Designing a minibinder against a bacterial aspartyl-tRNA amidotransferase

Our target is a bacterial protein annotated as an aspartyl-tRNA amidotransferase, or possibly one domain of it. This is its sequence: MDLKSTLHADLKDAMRHGEETRKSTIRMALSAIKLAEVEKNTQMDEAAYWAIIQKEIKARREAIEDAQKANRPELITQAEQEIKILQNYLPTALSQEELDMMAKDAISEVGATSIREMGQVMKILVSRIQGRATGDQVSQAVRKMLQ

The binder is a helical miniprotein of 86 residues, and it starts out like this: SKEEIRRRMRDLEARFYRELRRIKKLDQERALREFRELRRFAERGLRELRRAAADSGSEEVVSEAEDLVDFIFYALRKARREIRAR

Predicted starting complex, target first:
Amino acid sequence: MDLKSTLHADLKDAMRHGEETRKSTIRMALSAIKLAEVEKNTQMDEAAYWAIIQKEIKARREAIEDAQKANRPELITQAEQEIKILQNYLPTALSQEELDMMAKDAISEVGATSIREMGQVMKILVSRIQGRATGDQVSQAVRKMLQ
Amino acid sequence: SKEEIRRRMRDLEARFYRELRRIKKLDQERALREFRELRRFAERGLRELRRAAADSGSEEVVSEAEDLVDFIFYALRKARREIRAR
Repeated sequence: MDLKSTLHADLKDAMRHGEETRKSTIRMALSAIKLAEVEKNTQMDEAAYWAIIQKEIKARREAIEDAQKANRPELITQAEQEIKILQNYLPTALSQEELDMMAKDAISEVGATSIREMGQVMKILVSRIQGRATGDQVSQAVRKMLQ
Repeated sequence: SKEEIRRRMRDLEARFYRELRRIKKLDQERALREFRELRRFAERGLRELRRAAADSGSEEVVSEAEDLVDFIFYALRKARREIRAR
């Protein structure tokens, strides 16, 4: 079952069981996917859907930082629950060691020696990672090795 | 009827996303101005659809209308942030 079909099925399940936070989080994910599909005016692949999910997780991590500064623990708890739900739709995360090895391999394949070639390395690496790391994690790993 | 309400929901949704795509191509000042008009259009249309869904007596149609409300407000919030960040 593809990601969109899984989200729709899980939405129905969350509605059936009265799981309000799970329901609203899945609706948000479907809304984000719908908006991205409308903006691209084309069909998207699974990697693009994973990137959308990762972006929504990032937004919630930023909201947690803001809620910590404002001393709003109820907002932290809500965002943490939403992140846990969204993570269920991503492949198992790469360990730091796995990510570093993949970054090293991509750099060698491109023949990259400096930050100037970052874009070429990122293009190859992101396609191979397939949602198992955030864009920030990937870029940090590459920069570390090209310094 | 249920079918009529569903048709109206599809029409509102299609027009909303079409206008949203157009607005995102404008410069910031024009985009904000047009965004406010789109928001008013969407809020008015959604209010009418929610009322019609409630009058239909169908919990299924009410749920569909509330889903559309969620989708459109998510898109409005995200678009506003993106336009203002320019």

The site lies on the target's helices. It offers hydrophobic surface from residues including Met15, Met28, Ala32, Leu35 and Val38, along with polar Ser31, positively charged Arg27, Lys34 and Lys55, and negatively charged Glu39 and Glu56. All structures and binding effects here are computed, not measured.

The binder meets this site with helices 1 and 3. From helix 1, Glu13 and Lys24 form salt bridges with target Lys34 and Glu39, while Tyr17 rests on target Leu35 and Val38. From helix 3, Asp67 and Asp70 pair with target Arg27, and Phe71, Tyr74, Ala75 and Lys78 cover the target surface from Met28 to Leu35. We compare each variant with the incumbent, the best design so far.

We begin with Y74M, on helix 3, which is expected to be a weaker binder than the start. The tyrosine lies against target Met28, Ser31 and Ala32 and hydrogen-bonds to Glu56. With methionine there is no reliable bound structure, perhaps because a flexible hydrophobic chain replaces neither the flat ring nor its hydroxyl.

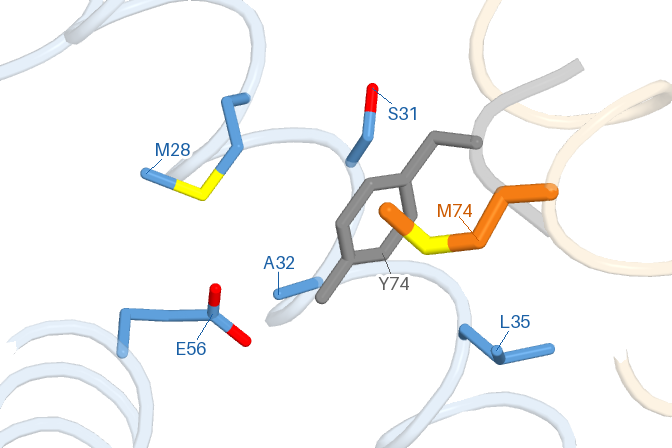
Y74M is shown with the old side chain in gray, the new one in orange, and target Met28, Ser31, Ala32, Leu35 and Glu56 in blue. Here and below, any dashes link polar atoms that lie close in one sampled model; the description keeps to bonds found in a majority of the models.

One residue along, A75F also gives a weaker predicted binder. Alanine's methyl group touches target Leu35, and with phenylalanine the binder's placement becomes uncertain. There may be too little room for a ring.

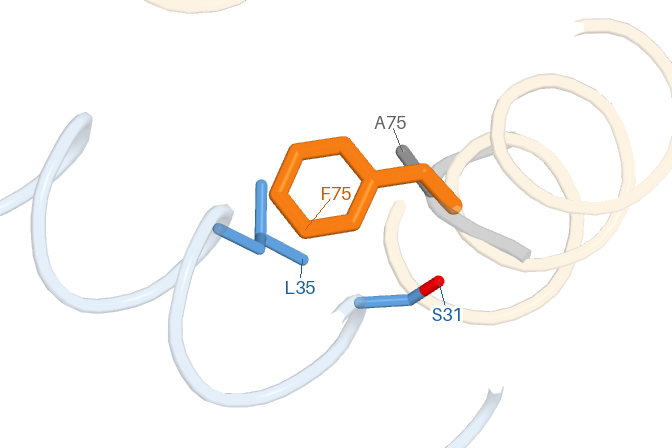
A75F is laid onto the earlier design's pose, beside target Ser31 and Leu35.

With A75Y, the expectation is again weaker binding. The small contact with target Leu35 gives way to a poorly defined complex. Adding a hydroxyl does not rescue the ring, which fits the idea that size is the trouble.

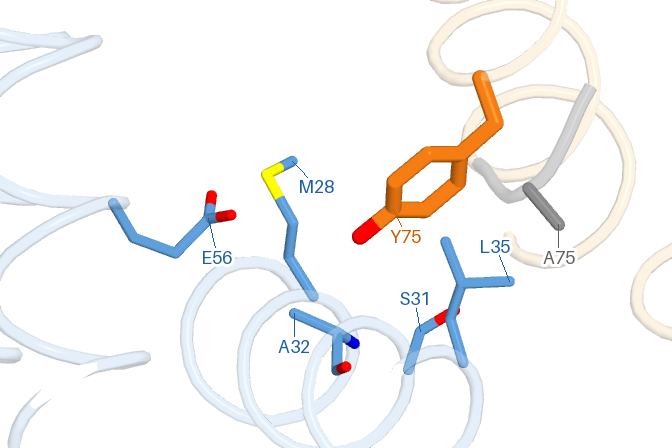
A75Y appears with target Met28, Ser31, Ala32, Leu35 and Glu56.

Y74R is expected to bind more weakly than the incumbent. Arginine could in principle pair with target Glu56, the tyrosine's hydrogen-bond partner, but no convincing arrangement emerges. A complementary charge apparently cannot replace the ring's fit against target Met28, Ser31 and Ala32.

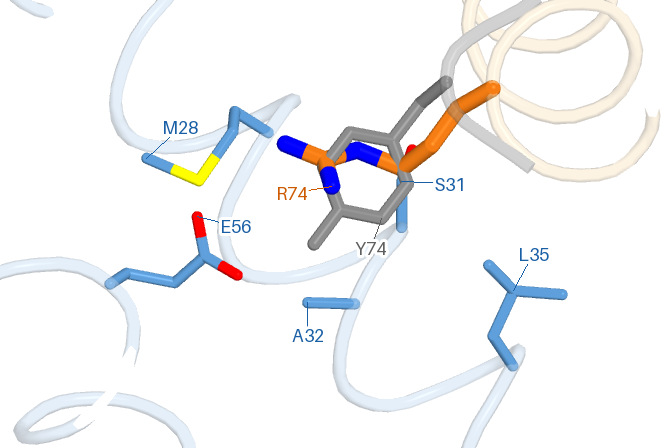
Y74R is drawn among target Met28, Ser31, Ala32, Leu35 and Glu56.

Moving to helix 1, E13Y makes for a weaker expected binder. It removes the salt bridge to target Lys34, and we cannot say with confidence where the tyrosine ends up. A bulky ring is plausibly a poor partner for the lysine's charged tip.

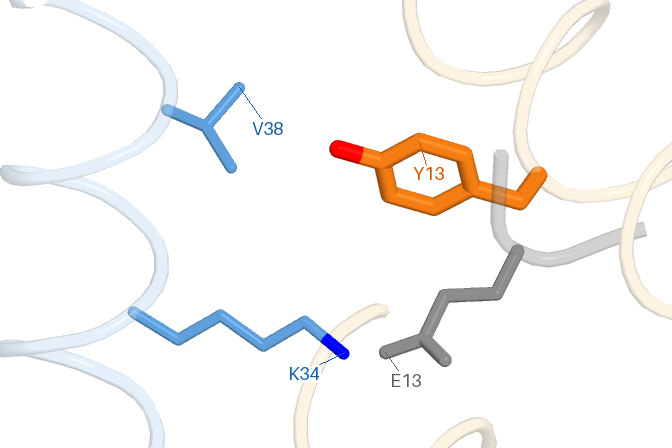
E13Y is shown near target Lys34 and Val38.

At the same position, E13G is predicted to weaken binding too. Glycine has no side chain to offer target Lys34, and the binder finds no dependable placement. Glycine also tends to destabilize helices, which may add to the cost.

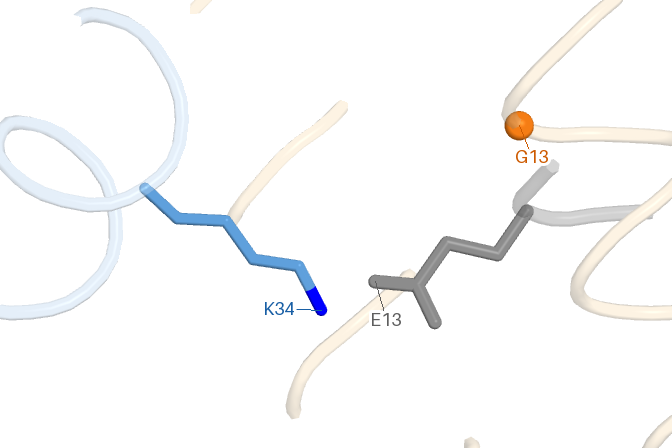
E13G appears beside target Lys34.

Back on helix 3, we expect Y74N to be a weaker binder, so the starting design remains the incumbent. Asparagine can form hydrogen bonds, but it is probably too short to cover target Met28, Ser31 and Ala32 and still reach Glu56. Its own contacts are too uncertain to describe.

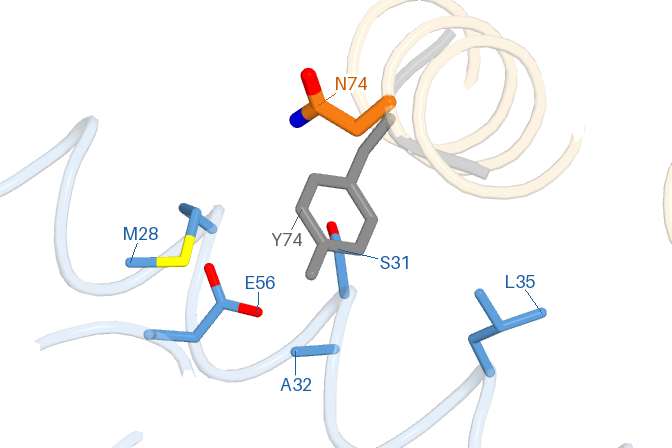
Y74N is overlaid on the earlier design's pose, with target Met28, Ser31, Ala32, Leu35 and Glu56.

Next comes L20F, on helix 1, and it is expected to be a much stronger binder. The leucine has no lasting contact with the target, whereas phenylalanine reaches target Leu35. Binder Tyr17 meanwhile leaves that residue and keeps its contact with target Val38. The larger ring likely fills hydrophobic space that leucine leaves empty. This variant becomes the incumbent.

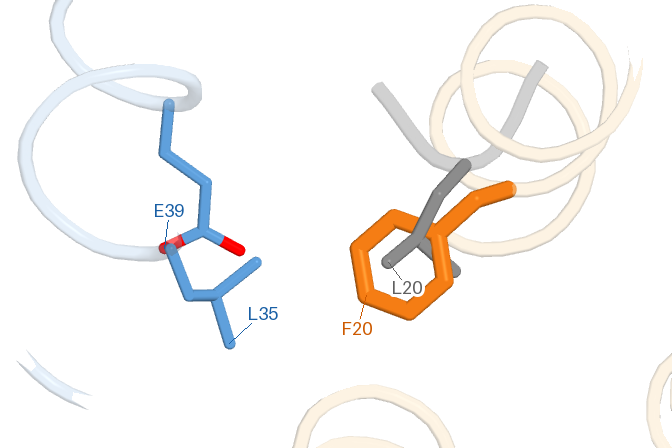
L20F is shown with target Leu35 and Glu39.

F35L, on the binder's helix 2, leaves predicted binding about the same. Neither side chain makes consistent contact with the target, so the interface probably feels little of this hydrophobic swap. The incumbent keeps its phenylalanine.

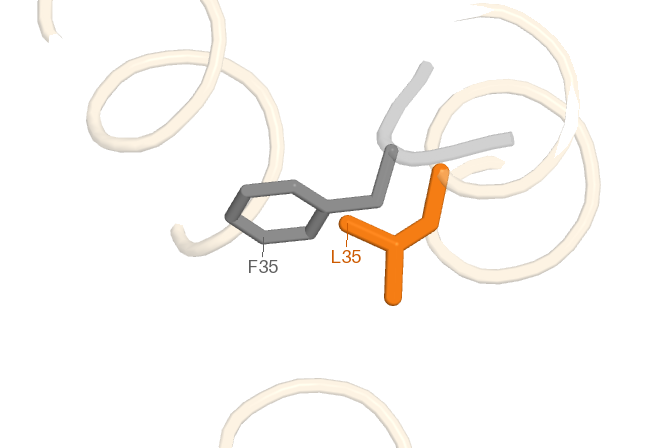
F35L is shown with no target residue close enough to draw.

E13Q, on helix 1, is expected to bind about as well as the incumbent, and is not carried forward. The salt bridge to target Lys34 becomes a hydrogen bond, and binder Tyr17 picks up contact with target Glu39. This suggests that a polar group with the same reach can serve without a charge. Bear in mind that the tyrosine and glycine variants lack Phe20, so the comparison with them is imperfect.

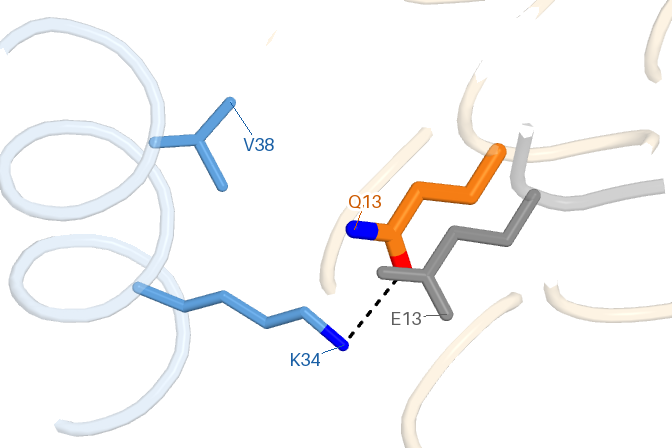
E13Q is drawn with target Lys34 and Val38.

On helix 3, Y74E yields a far weaker predicted binder. In the incumbent, the tyrosine nestles against target Met28, Ser31, Ala32, Leu35 and Glu56, keeping its hydrogen bond to Glu56. With glutamate, no well-defined complex remains. Losing the ring is a likely cause, and repulsion from target Glu56 may compound it.

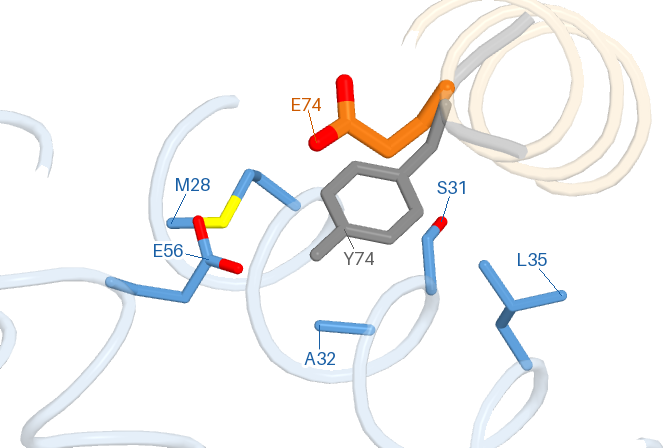
Y74E appears among target Met28, Ser31, Ala32, Leu35 and Glu56.

For Y17E, on helix 1, expected binding is essentially unchanged, and the incumbent stays. Glutamate touches target Val38 as tyrosine does, while binder Glu82 comes close to the like-charged target Glu39. The aromatic ring seems dispensable here.

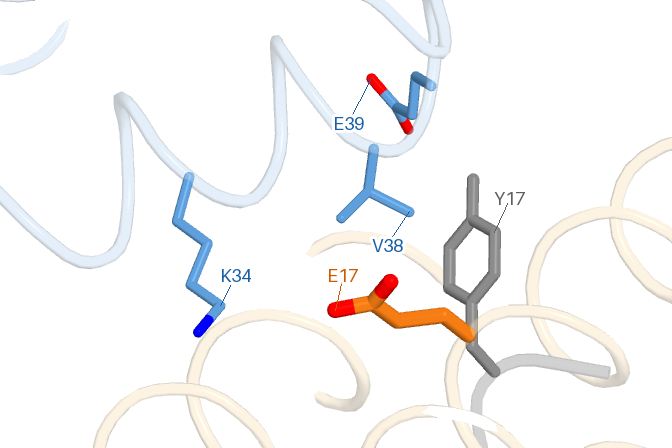
Y17E is shown near target Lys34, Val38 and Glu39.

At the same position, Y17L is expected to be a stronger binder, and it joins L20F in the incumbent. Both the old and new side chains rest on target Val38, so the contacts alone do not explain the gain. Leucine may fit the valine more snugly, or its preference for helices may help.

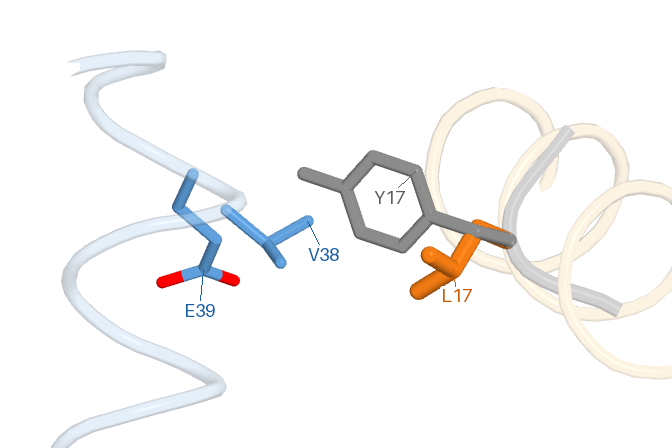
Y17L appears beside target Val38 and Glu39.

With D70A, on helix 3, the prediction is a stronger binder, and this substitution is carried forward as well. Aspartate both leans on target Arg27 and forms a salt bridge with it, whereas alanine keeps only the packing. Elsewhere, binder Ser63 gains contact with target Met15 and a backbone hydrogen bond to Arg27. Since binder Asp67 still pairs with that arginine, another acid may be unnecessary, and the smaller side chain may let the helix settle closer.

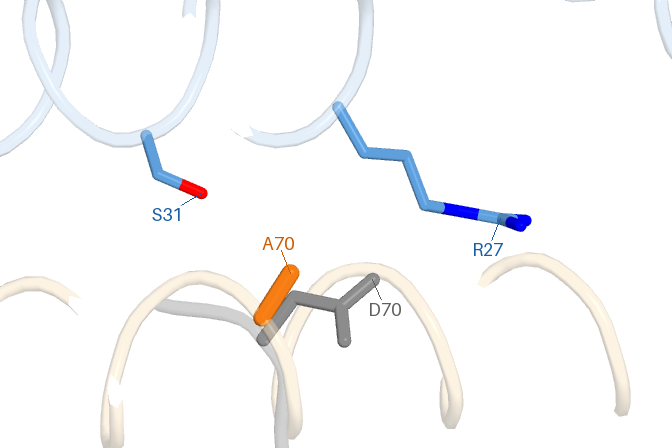
D70A is drawn with target Arg27 and Ser31.

Next door, F71D is expected to be a weaker binder. Phenylalanine spreads over target Ser31, Lys34 and Leu35. Aspartate gives up that packing, keeps the backbone hydrogen bond to Ser31, and adds a side-chain hydrogen bond there and a salt bridge to Lys34. Binder Lys78 also pairs with target Glu39, though binder Glu82 brings a like charge near it. The new polar contacts apparently fail to repay the loss of buried hydrophobic surface, and Phe71 stays.

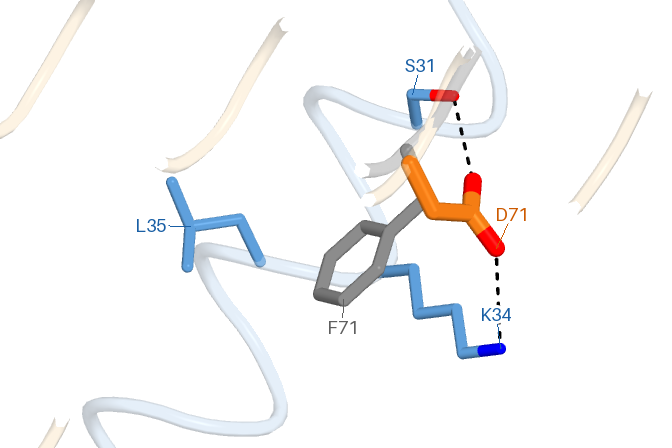
F71D is shown against target Ser31, Lys34 and Leu35.

A turn further along helix 3, Y74A is predicted to bind far more weakly. Where tyrosine spans the target from Met28 across to Glu56, alanine only grazes Ser31 and Leu35. Binder Ser63 also loses its backbone hydrogen bond to target Arg27, and binder Phe71 its packing against target Ser31. Target Glu39 again gains a salt bridge with binder Lys78 and a like-charged neighbor in binder Glu82. These wider changes suggest that the tyrosine helps seat the whole helix.

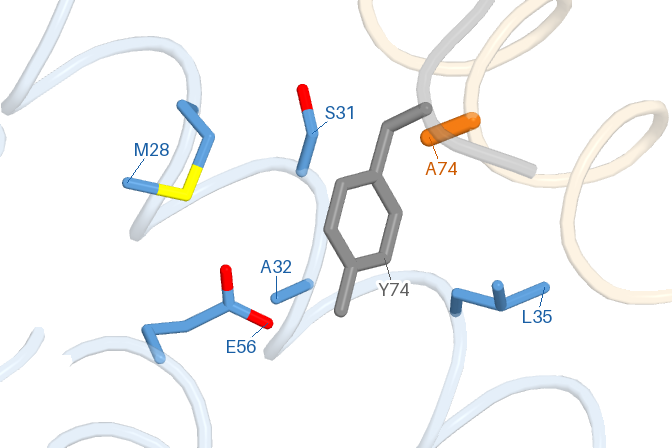
Y74A appears with target Met28, Ser31, Ala32, Leu35 and Glu56.

The best design overall carries Y17L/L20F/D70A and is expected to be a far stronger binder than the start, with a confidently modelled interface. Here is its sequence: SKEEIRRRMRDLEARFLREFRRIKKLDQERALREFRELRRFAERGLRELRRAAADSGSEEVVSEAEDLVAFIFYALRKARREIRAR

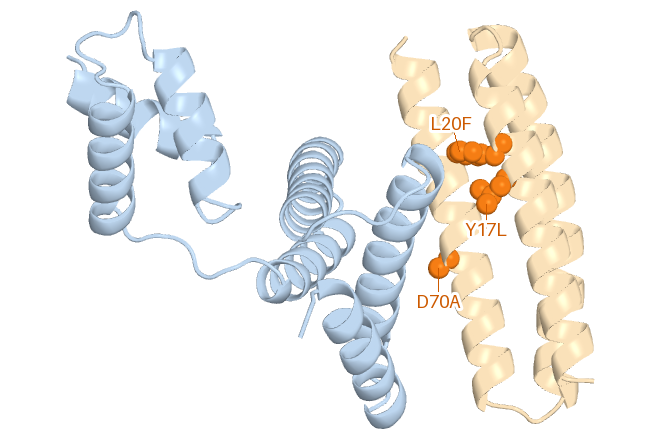
The whole final complex is shown with the target in pale blue, the binder in pale orange, and the Y17L/L20F/D70A side chains as orange spheres.

So what does this target want? The predictions favor a hydrophobic center carried by binder Tyr74, Phe71 and Phe20, all gathered around target Leu35. Position 74 does best with tyrosine, whose ring covers the target helix while its hydroxyl can bond to target Glu56. Leucine is preferred at binder position 17, against target Val38, and small alanines suit positions 70 and 75.

Around that center, the favored design keeps polar partners for the target's charges: binder Asp67 and Ser63 for Arg27, binder Lys24 for Glu39, and glutamate at position 13 for Lys34, where glutamine does about as well. The predictions argue against replacing Tyr74, putting a large ring at position 75, using glycine or tyrosine at position 13, or trading the packing of Phe71 for a salt bridge.